Engineer: The target is a rubredoxin-like domain-containing protein from Bacteria candidate phyla: MIKYECKGCGTLIYLEEEGEPSCPVCRMTMTELGECKKPAKIKKFICPECEHVFYMETGDYPYKCPFCDYTFPPTPKLQQEEKL

The starting nanobody, numbered sequentially along its chain, is: EVQLVESGGGLVQPGGSLRLSCAASGVTSSHNLMGWFRQAPGKGREFVATHLIYYLINRTNYADSVKGRFTISRDNAGNSVYLQMNSLRAEDTAVYYCLFMVLRYDGGGYAEDYWGQGTQVTVSS

Predicted starting complex, target first:
Amino acid sequence: MIKYECKGCGTLIYLEEEGEPSCPVCRMTMTELGECKKPAKIKKFICPECEHVFYMETGDYPYKCPFCDYTFPPTPKLQQEEKL
Amino acid sequence: EVQLVESGGGLVQPGGSLRLSCAASGVTSSHNLMGWFRQAPGKGREFVATHLIYYLINRTNYADSVKGRFTISRDNAGNSVYLQMNSLRAEDTAVYYCLFMVLRYDGGGYAEDYWGQGTQVTVSS
């Protein structure tokens, strides 16, 4: 996986392929930290509009899709989460 | 009309302390990021500290260079943010900018990002 960090709010995301994500919380440009092994405690998210896949650490929740303008619903229980 | 009023900057000796304040008016939001960025002469604007409130998320984040020395906080209403800066160093000299970012479901995210005009912090003996 490829690890990305938002220097504006500290949010981490992980991608299976390199991309140019925006922060799913604060929407700032994310910094690529490099390749990593799959972390133990992450959750998978799939954008219903653009179908891009991204992962966040357990306890974090997306506001916006990193790749389009889709806004995730306000609570994690309204999201279908796919376990890894 | 949204306004951000920054205060508390000034000249201080190394090892000293300052407390920055930023008050937001003309906007209300229960879900937002507030915080501080800084820009030293000839450099880009860099992250200092943020406090995110977004549903179950209540997170502070600090730049590595300020961890353990700076503390971000808010008032009870959440419309003012503070930065307590302790053990100040010459490299902390910069213009400090307040950020207020509103997270809305039905609005454009970037249209809700508000910046203060900046307050100068100078650390010199």

Analyst: All structures and outcomes here come from a prediction model rather than measurement, so real binding may differ.

Engineer: Is I57->W, in the binder's CDR2, deleterious to binding of the target?

Analyst: Yes, it is predicted to be deleterious. I57 rests against target D60 and Y61, and with tryptophan the model finds no reliable binding arrangement. The indole may be too bulky there. The starting design remains the current lead.

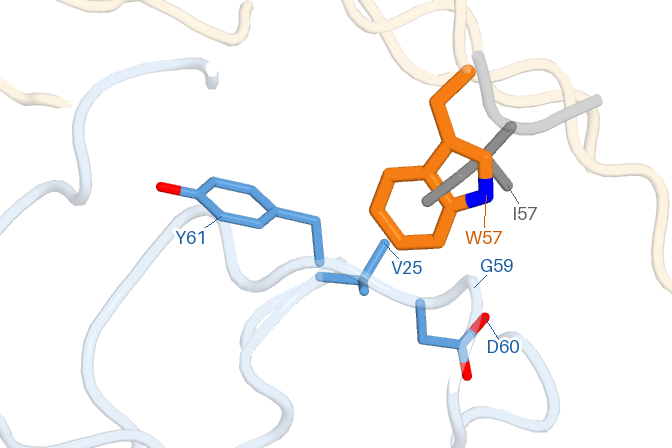
I57->W near target D60 and Y61, with the old side chain gray, the new one orange and target residues blue. Throughout, dashed lines are the polar contacts of just the one model drawn; only those that persist from model to model count as bonds in the text.

Engineer: L52->D in CDR2 with L103->P in CDR3: keep or toss, binding-wise?

Analyst: Toss; predicted binding worsens. L52 touches target V25 and L103 touches target Y63, but the variant cannot be placed with confidence. Aspartate brings charge to a nonpolar contact and proline constrains the backbone, so either could be responsible.

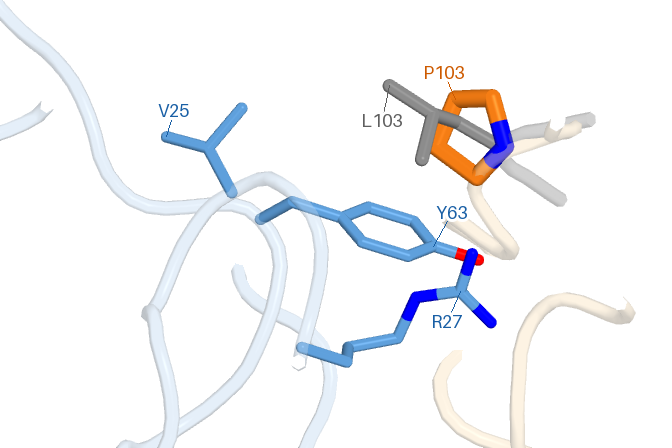
L103->P overlaid on the earlier pose, near target V25, R27 and Y63.

Engineer: What is the expected affinity change for the variant with R59->F in CDR2 and Y105->H in CDR3?

Analyst: A decrease, so both are dropped. R59 has a hydrogen bond to target T11 and a salt bridge to target D60, neither of which phenylalanine can supply. Y105 lies against target T71 and P74, where histidine would offer a smaller ring. No dependable pose emerges, and the two effects cannot be separated.

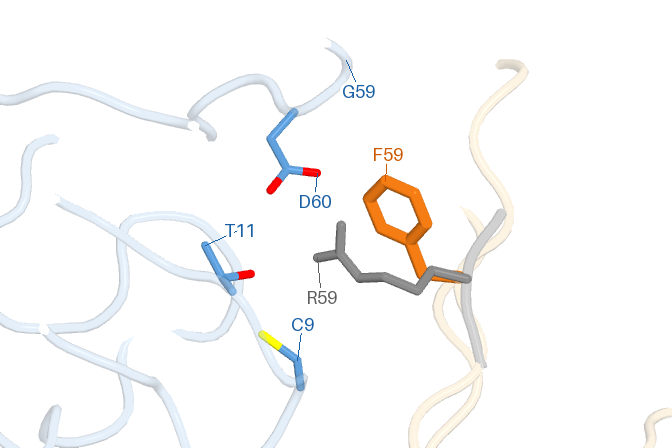
R59->F overlaid on the earlier pose, near target T11 and D60.

Engineer: Does G109->W, in CDR3, harm binding?

Analyst: No; the prediction is a large gain, and this becomes the current lead. Glycine makes no consistent contact, whereas tryptophan reaches target Y63, P74, L78 and E82. Its broad ring plausibly suits that aromatic, proline and leucine surface.

CDR1 also engages: binder S29 and S30 hydrogen-bond to target E82, and binder H31 meets target E81. The gain comes despite losing the binder R59 salt bridge and the contacts of binder Y54 and R104 that previously reached target Y63.

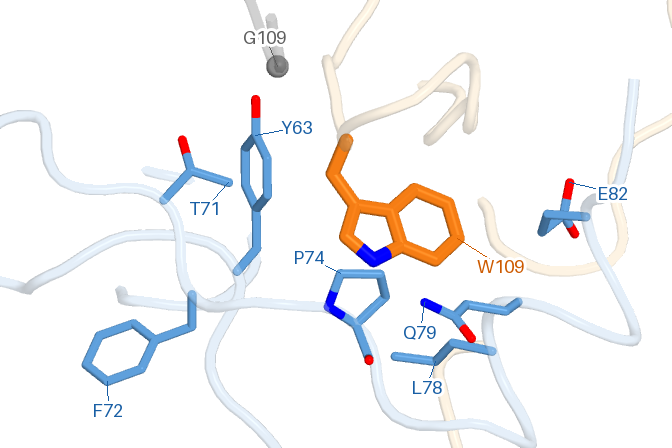
G109->W, with the old binder overlaid on the new pose, near target Y63, P74, L78 and E82.

Engineer: Y54->F in CDR2: keep or toss?

Analyst: Toss; modelled binding worsens sharply. In the current lead, Y54 touches target V25 and Y61 and hydrogen-bonds to the backbone of target Y61 and Y63. Phenylalanine leaves the pose uncertain. Only the hydroxyl is removed, which suggests that it helps seat this loop.

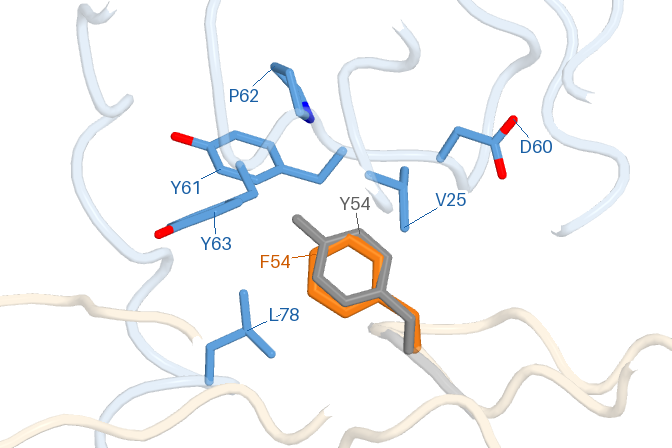
Y54->F beside target V25, Y61 and Y63.

Engineer: How is affinity expected to change with Y110->F, in CDR3?

Analyst: No change to speak of. Either ring only grazes target Y63, so this hydroxyl seems dispensable. Binder S30 gains contact with target E81, while binder S30, H31 and W109 lose contacts with target E82. The current lead keeps its tyrosine.

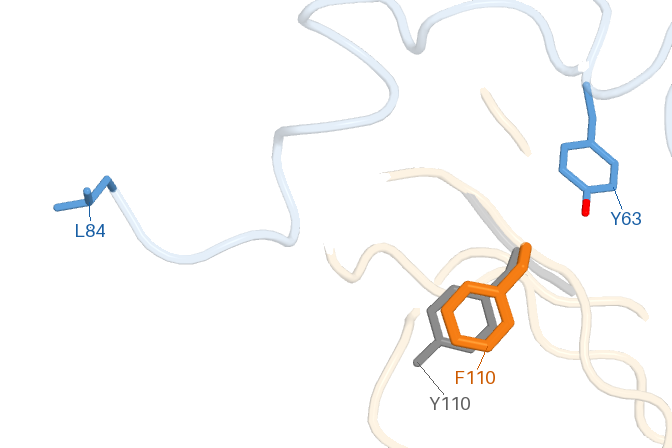
Y110->F near target Y63 and L84.

Engineer: Is L56->N in CDR2, together with L103->H, deleterious?

Analyst: No; the pair is predicted to be advantageous and joins the current lead. L56 touches target G59 and K77, while asparagine retains only G59. Histidine at 103 keeps leucine's contact with target Y63. Binder Y55 now reaches target K77 and binder I57 reaches target G59, though binder Y54 loses its backbone hydrogen bonds. These shifts don't clearly explain the gain, and neither mutation can take the credit alone.

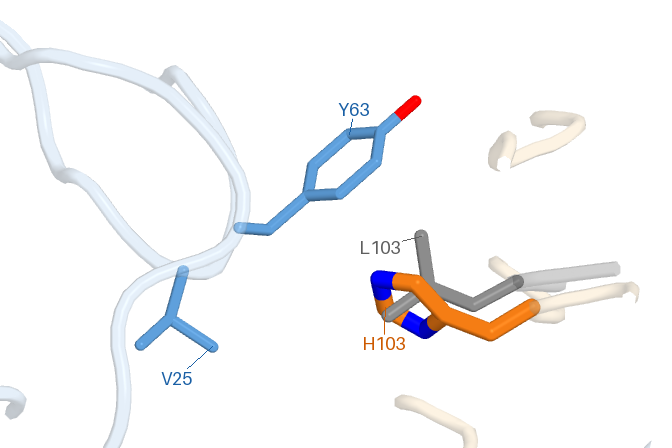
L103->H beside target V25 and Y63.

Engineer: Y54->F with H103->F: keep or toss?

Analyst: Toss; computed binding worsens. Position 54 keeps target V25 but trades target L78 for Y63, and phenylalanine at 103 touches V25 as well as Y63. Binder Y55 gains target P74 and the binder R59 salt bridge returns, but CDR1 loses hydrogen bonds to target E81 and E82. Both mutations remove polar groups, and the new contacts apparently don't compensate.

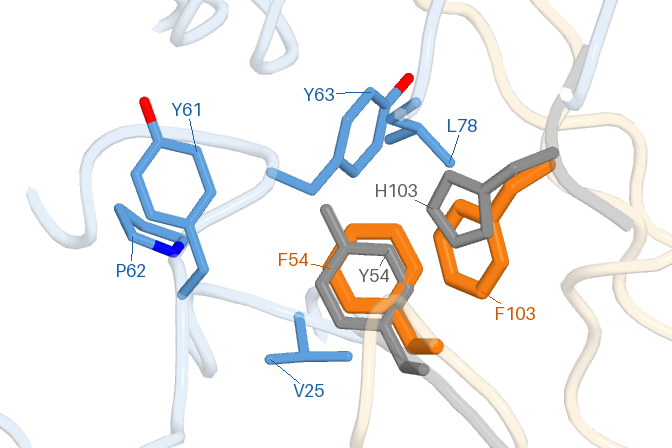
Y54->F and H103->F near target V25, Y63 and L78.

Engineer: What affinity change is expected from S30->E in CDR1 with Y105->R?

Analyst: A steep decrease, with no trustworthy pose, so neither stays. The S30 backbone hydrogen-bonds to target E82, and glutamate there could be repelled. Y105 lies along target P74, Q79, E82 and K83, with hydrogen bonds to Q79 and the E82 backbone. Arginine gives up that ring and puts positive charge near target K83. Either change might be the cause.

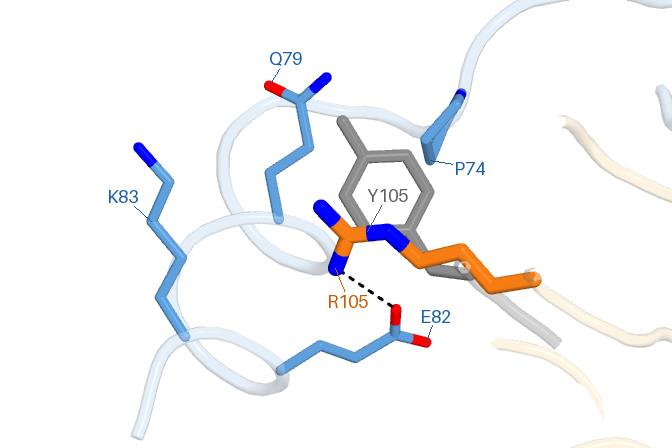
Y105->R near target P74, Q79, E82 and K83.

Engineer: Is S30->K with M101->E, in CDR3, bad for binding?

Analyst: Yes, strongly so in the prediction, and both are discarded. S30 holds target E82 through its backbone, and M101 leans on target C26 and R27. Lysine and glutamate look like charge partners for E82 and R27, yet the model settles on no pose. One possibility is that a carboxylate is a poor substitute for methionine against the cysteine.

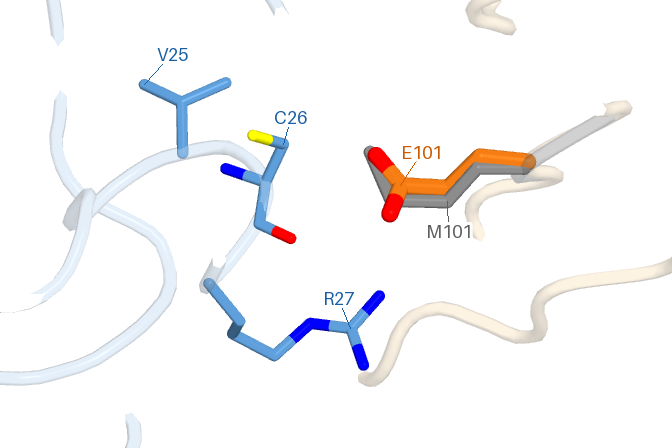
M101->E overlaid on the earlier pose, near target C26 and R27.

Engineer: L52->S with Y105->M: keep or toss?

Analyst: Toss; predicted binding falls substantially, and the binder's placement becomes uncertain. L52 covers target C9 and V25, which little, polar serine would struggle to do. Methionine at 105 lacks the ring and hydroxyl that tyrosine offers along target P74 to K83. The share of each is unknown.

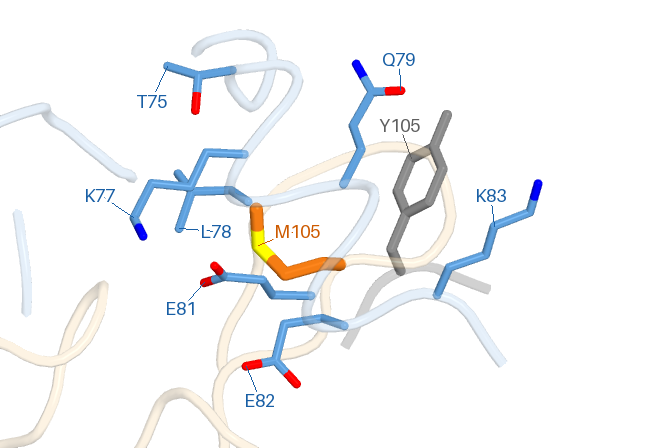
Y105->M overlaid on the earlier pose, near target Q79, E82 and K83.

Engineer: What is the expected affinity change for Y54->W with Y110->N?

Analyst: A large decrease, so the current lead stands. Tryptophan keeps tyrosine's contacts with target V25 and L78, adds target Y61 and Y63, and hydrogen-bonds to the Y61 backbone. Position 110 still only brushes target Y63, and binder Y55 loses target K77. The contacts don't account for a drop this big: touching more residues need not mean fitting better.

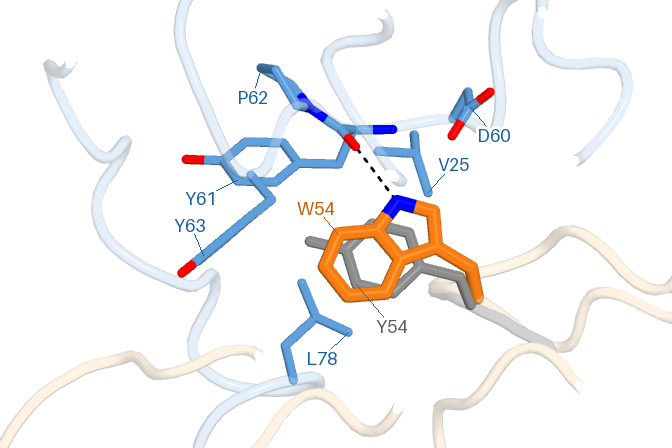
Y54->W among target V25, Y61, Y63 and L78.

Engineer: Is Y54->F alone deleterious in the current lead, now that it carries N56 and H103?

Analyst: Yes, predicted binding is weaker, so tyrosine stays. Phenylalanine retains target V25 but loses target L78. Binder Y55 and Y105 lose target K77 and K83 respectively, while binder H103 gains a hydrogen bond to the target V25 backbone and binder W109 gains target T71. Y54 shows no hydrogen bond to the target in this lead, so its hydroxyl may also matter for fit or loop shape.

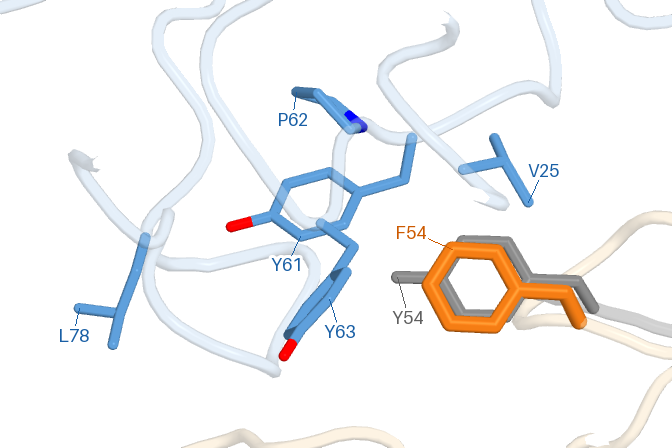
Y54->F near target V25, Y61 and L78.

Engineer: H31->N in CDR1 with A111->Q in CDR3: keep or toss?

Analyst: Keep; modelled binding improves, making this the current lead. H31 touches target L78 and hydrogen-bonds to target E81 and E82, whereas asparagine just skims L78. Glutamine preserves alanine's contact and backbone hydrogen bond with target Y63, and extends to target C26, hydrogen-bonding to its backbone.

Binder Y54 regains its bond to the target Y61 backbone, and binder Y55 and N56 both bond to target K77. Binder S29, S30 and Y105 let go of target E82. The new bonds plausibly outweigh those lost near the target's C-terminus, though neither mutation is isolated.

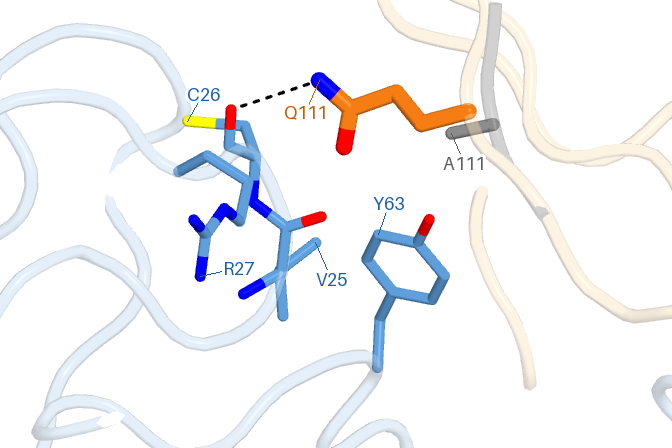
A111->Q beside target C26 and Y63.

Engineer: What is the expected affinity change for W109->Y?

Analyst: A large decrease, so tryptophan is retained. W109 now nestles among target Y61, P62, Y63, F72, P73, P74 and L78. Tyrosine keeps only P73 and P74 and adds target T71. Binder Y54 loses target L78 and binder Y55 loses target G59 and D60, although the binder R59 salt bridge returns. A single ring seems too small to span this site.

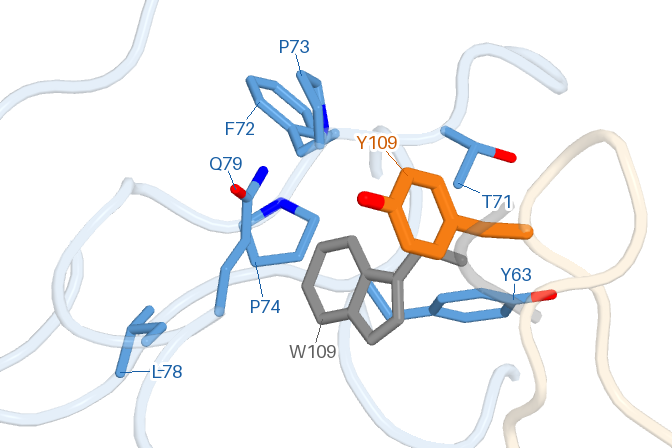
W109->Y near target Y63, T71, P73, P74 and L78.

Engineer: Does W109->I with Q111->I hurt binding?

Analyst: Yes, severely according to the model, which gives no convincing pose. Both are rejected. Isoleucine at 109 is hydrophobic but lacks the flat face that tryptophan spreads across the target's aromatics and prolines. At 111 it has no amide to bond with the target C26 backbone. Both losses could contribute.

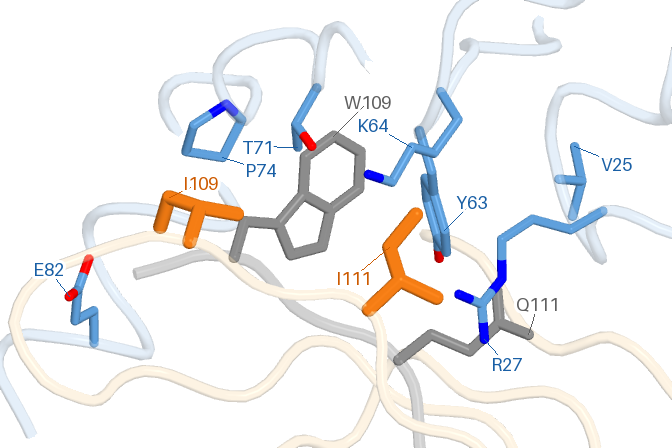
W109->I and Q111->I near target V25, Y63 and P74.

Engineer: Y55->W in CDR2 with Y105->I: keep or toss?

Analyst: Toss; predicted binding is much worse. Y55 contacts target G59, D60, Y61, T75, K77 and L78. Tryptophan keeps most of these but loses Y61 and the hydrogen bond to K77, bonding to the G59 backbone instead. Isoleucine at 105 retains target P74 and Q79 and adds L78 and E82.

Binder Y54, N56 and W109 lose target L78, G59 and P62 respectively, while the binder R59 salt bridge reappears and W109 gains target T71. The neighbors may be getting pushed out of place, but by which mutation is unclear.

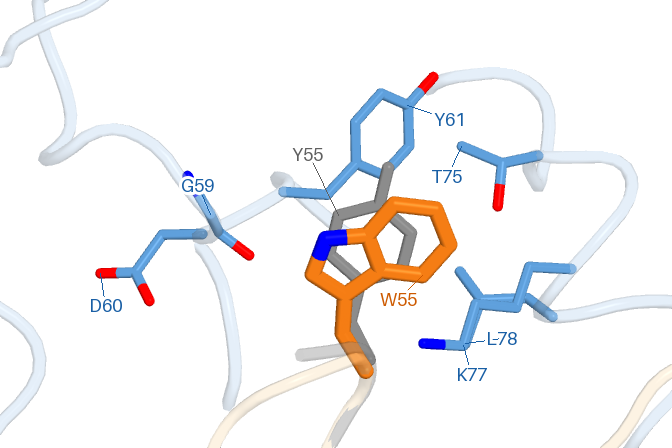
Y55->W among target G59, D60, Y61, T75, K77 and L78.

Engineer: What affinity change is expected for H103->L with W109->G?

Analyst: A large decrease, with no secure pose. Both restore starting residues. H103 touches target V25 and Y63 and hydrogen-bonds to the V25 backbone, which leucine's side chain cannot do. Glycine vacates the whole tryptophan site, probably the larger loss given the single mutations at 109. Neither is kept.

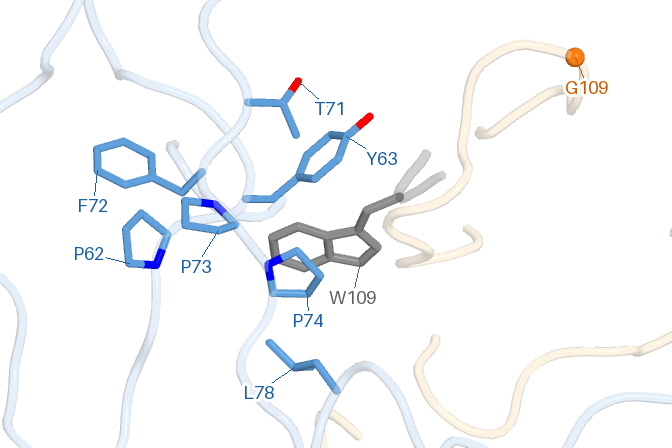
W109->G overlaid on the earlier pose, near target Y63, F72, P73, P74 and L78.

Engineer: Which design comes out best overall?

Analyst: The current lead, with H31->N, L56->N, L103->H, G109->W and A111->Q. It is predicted to bind far better than the start, with a confidently modelled interface. Its sequence is: EVQLVESGGGLVQPGGSLRLSCAASGVTSSNNLMGWFRQAPGKGREFVATHLIYYNINRTNYADSVKGRFTISRDNAGNSVYLQMNSLRAEDTAVYYCLFMVHRYDGGWYQEDYWGQGTQVTVSS

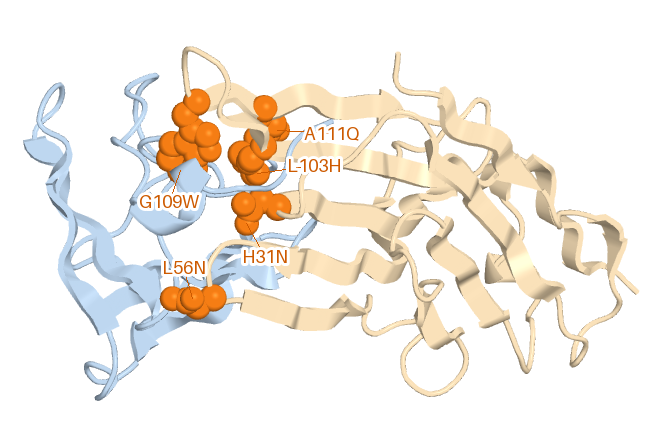
The whole final complex, with the target pale blue, the binder pale orange and side chains that differ from the start as orange spheres.

Engineer: What does this target want from a binder?

Analyst: Above all, the predictions favor tryptophan at binder 109, against the target's Y61 to Y63 and F72 to P74 stretches and L78. They also favor tyrosine at 54, between target V25, Y61 and L78, and a modest side chain such as isoleucine at 57.

Evidence from paired mutations is less certain. It favors tyrosines at binder 55 and 105, nonpolar L52 and M101 against target C9, V25 and C26, and R59 bonding around target C9 to T11. Polar binder N56, H103 and Q111 suit target K77 and the V25 and C26 backbone. Beneath these, binder L33, F37, F47, T50 and N61 retain their starting contacts with target K7 to G10 and M28, though their tolerance for change is untested.

The predictions argue against shrinking 109, removing the hydroxyl at 54 or putting tryptophan at 57, and more tentatively against charge at 30, 52, 101 or 105. Extra contacts, or a restored salt bridge to target D60, are not enough on their own to improve predicted binding.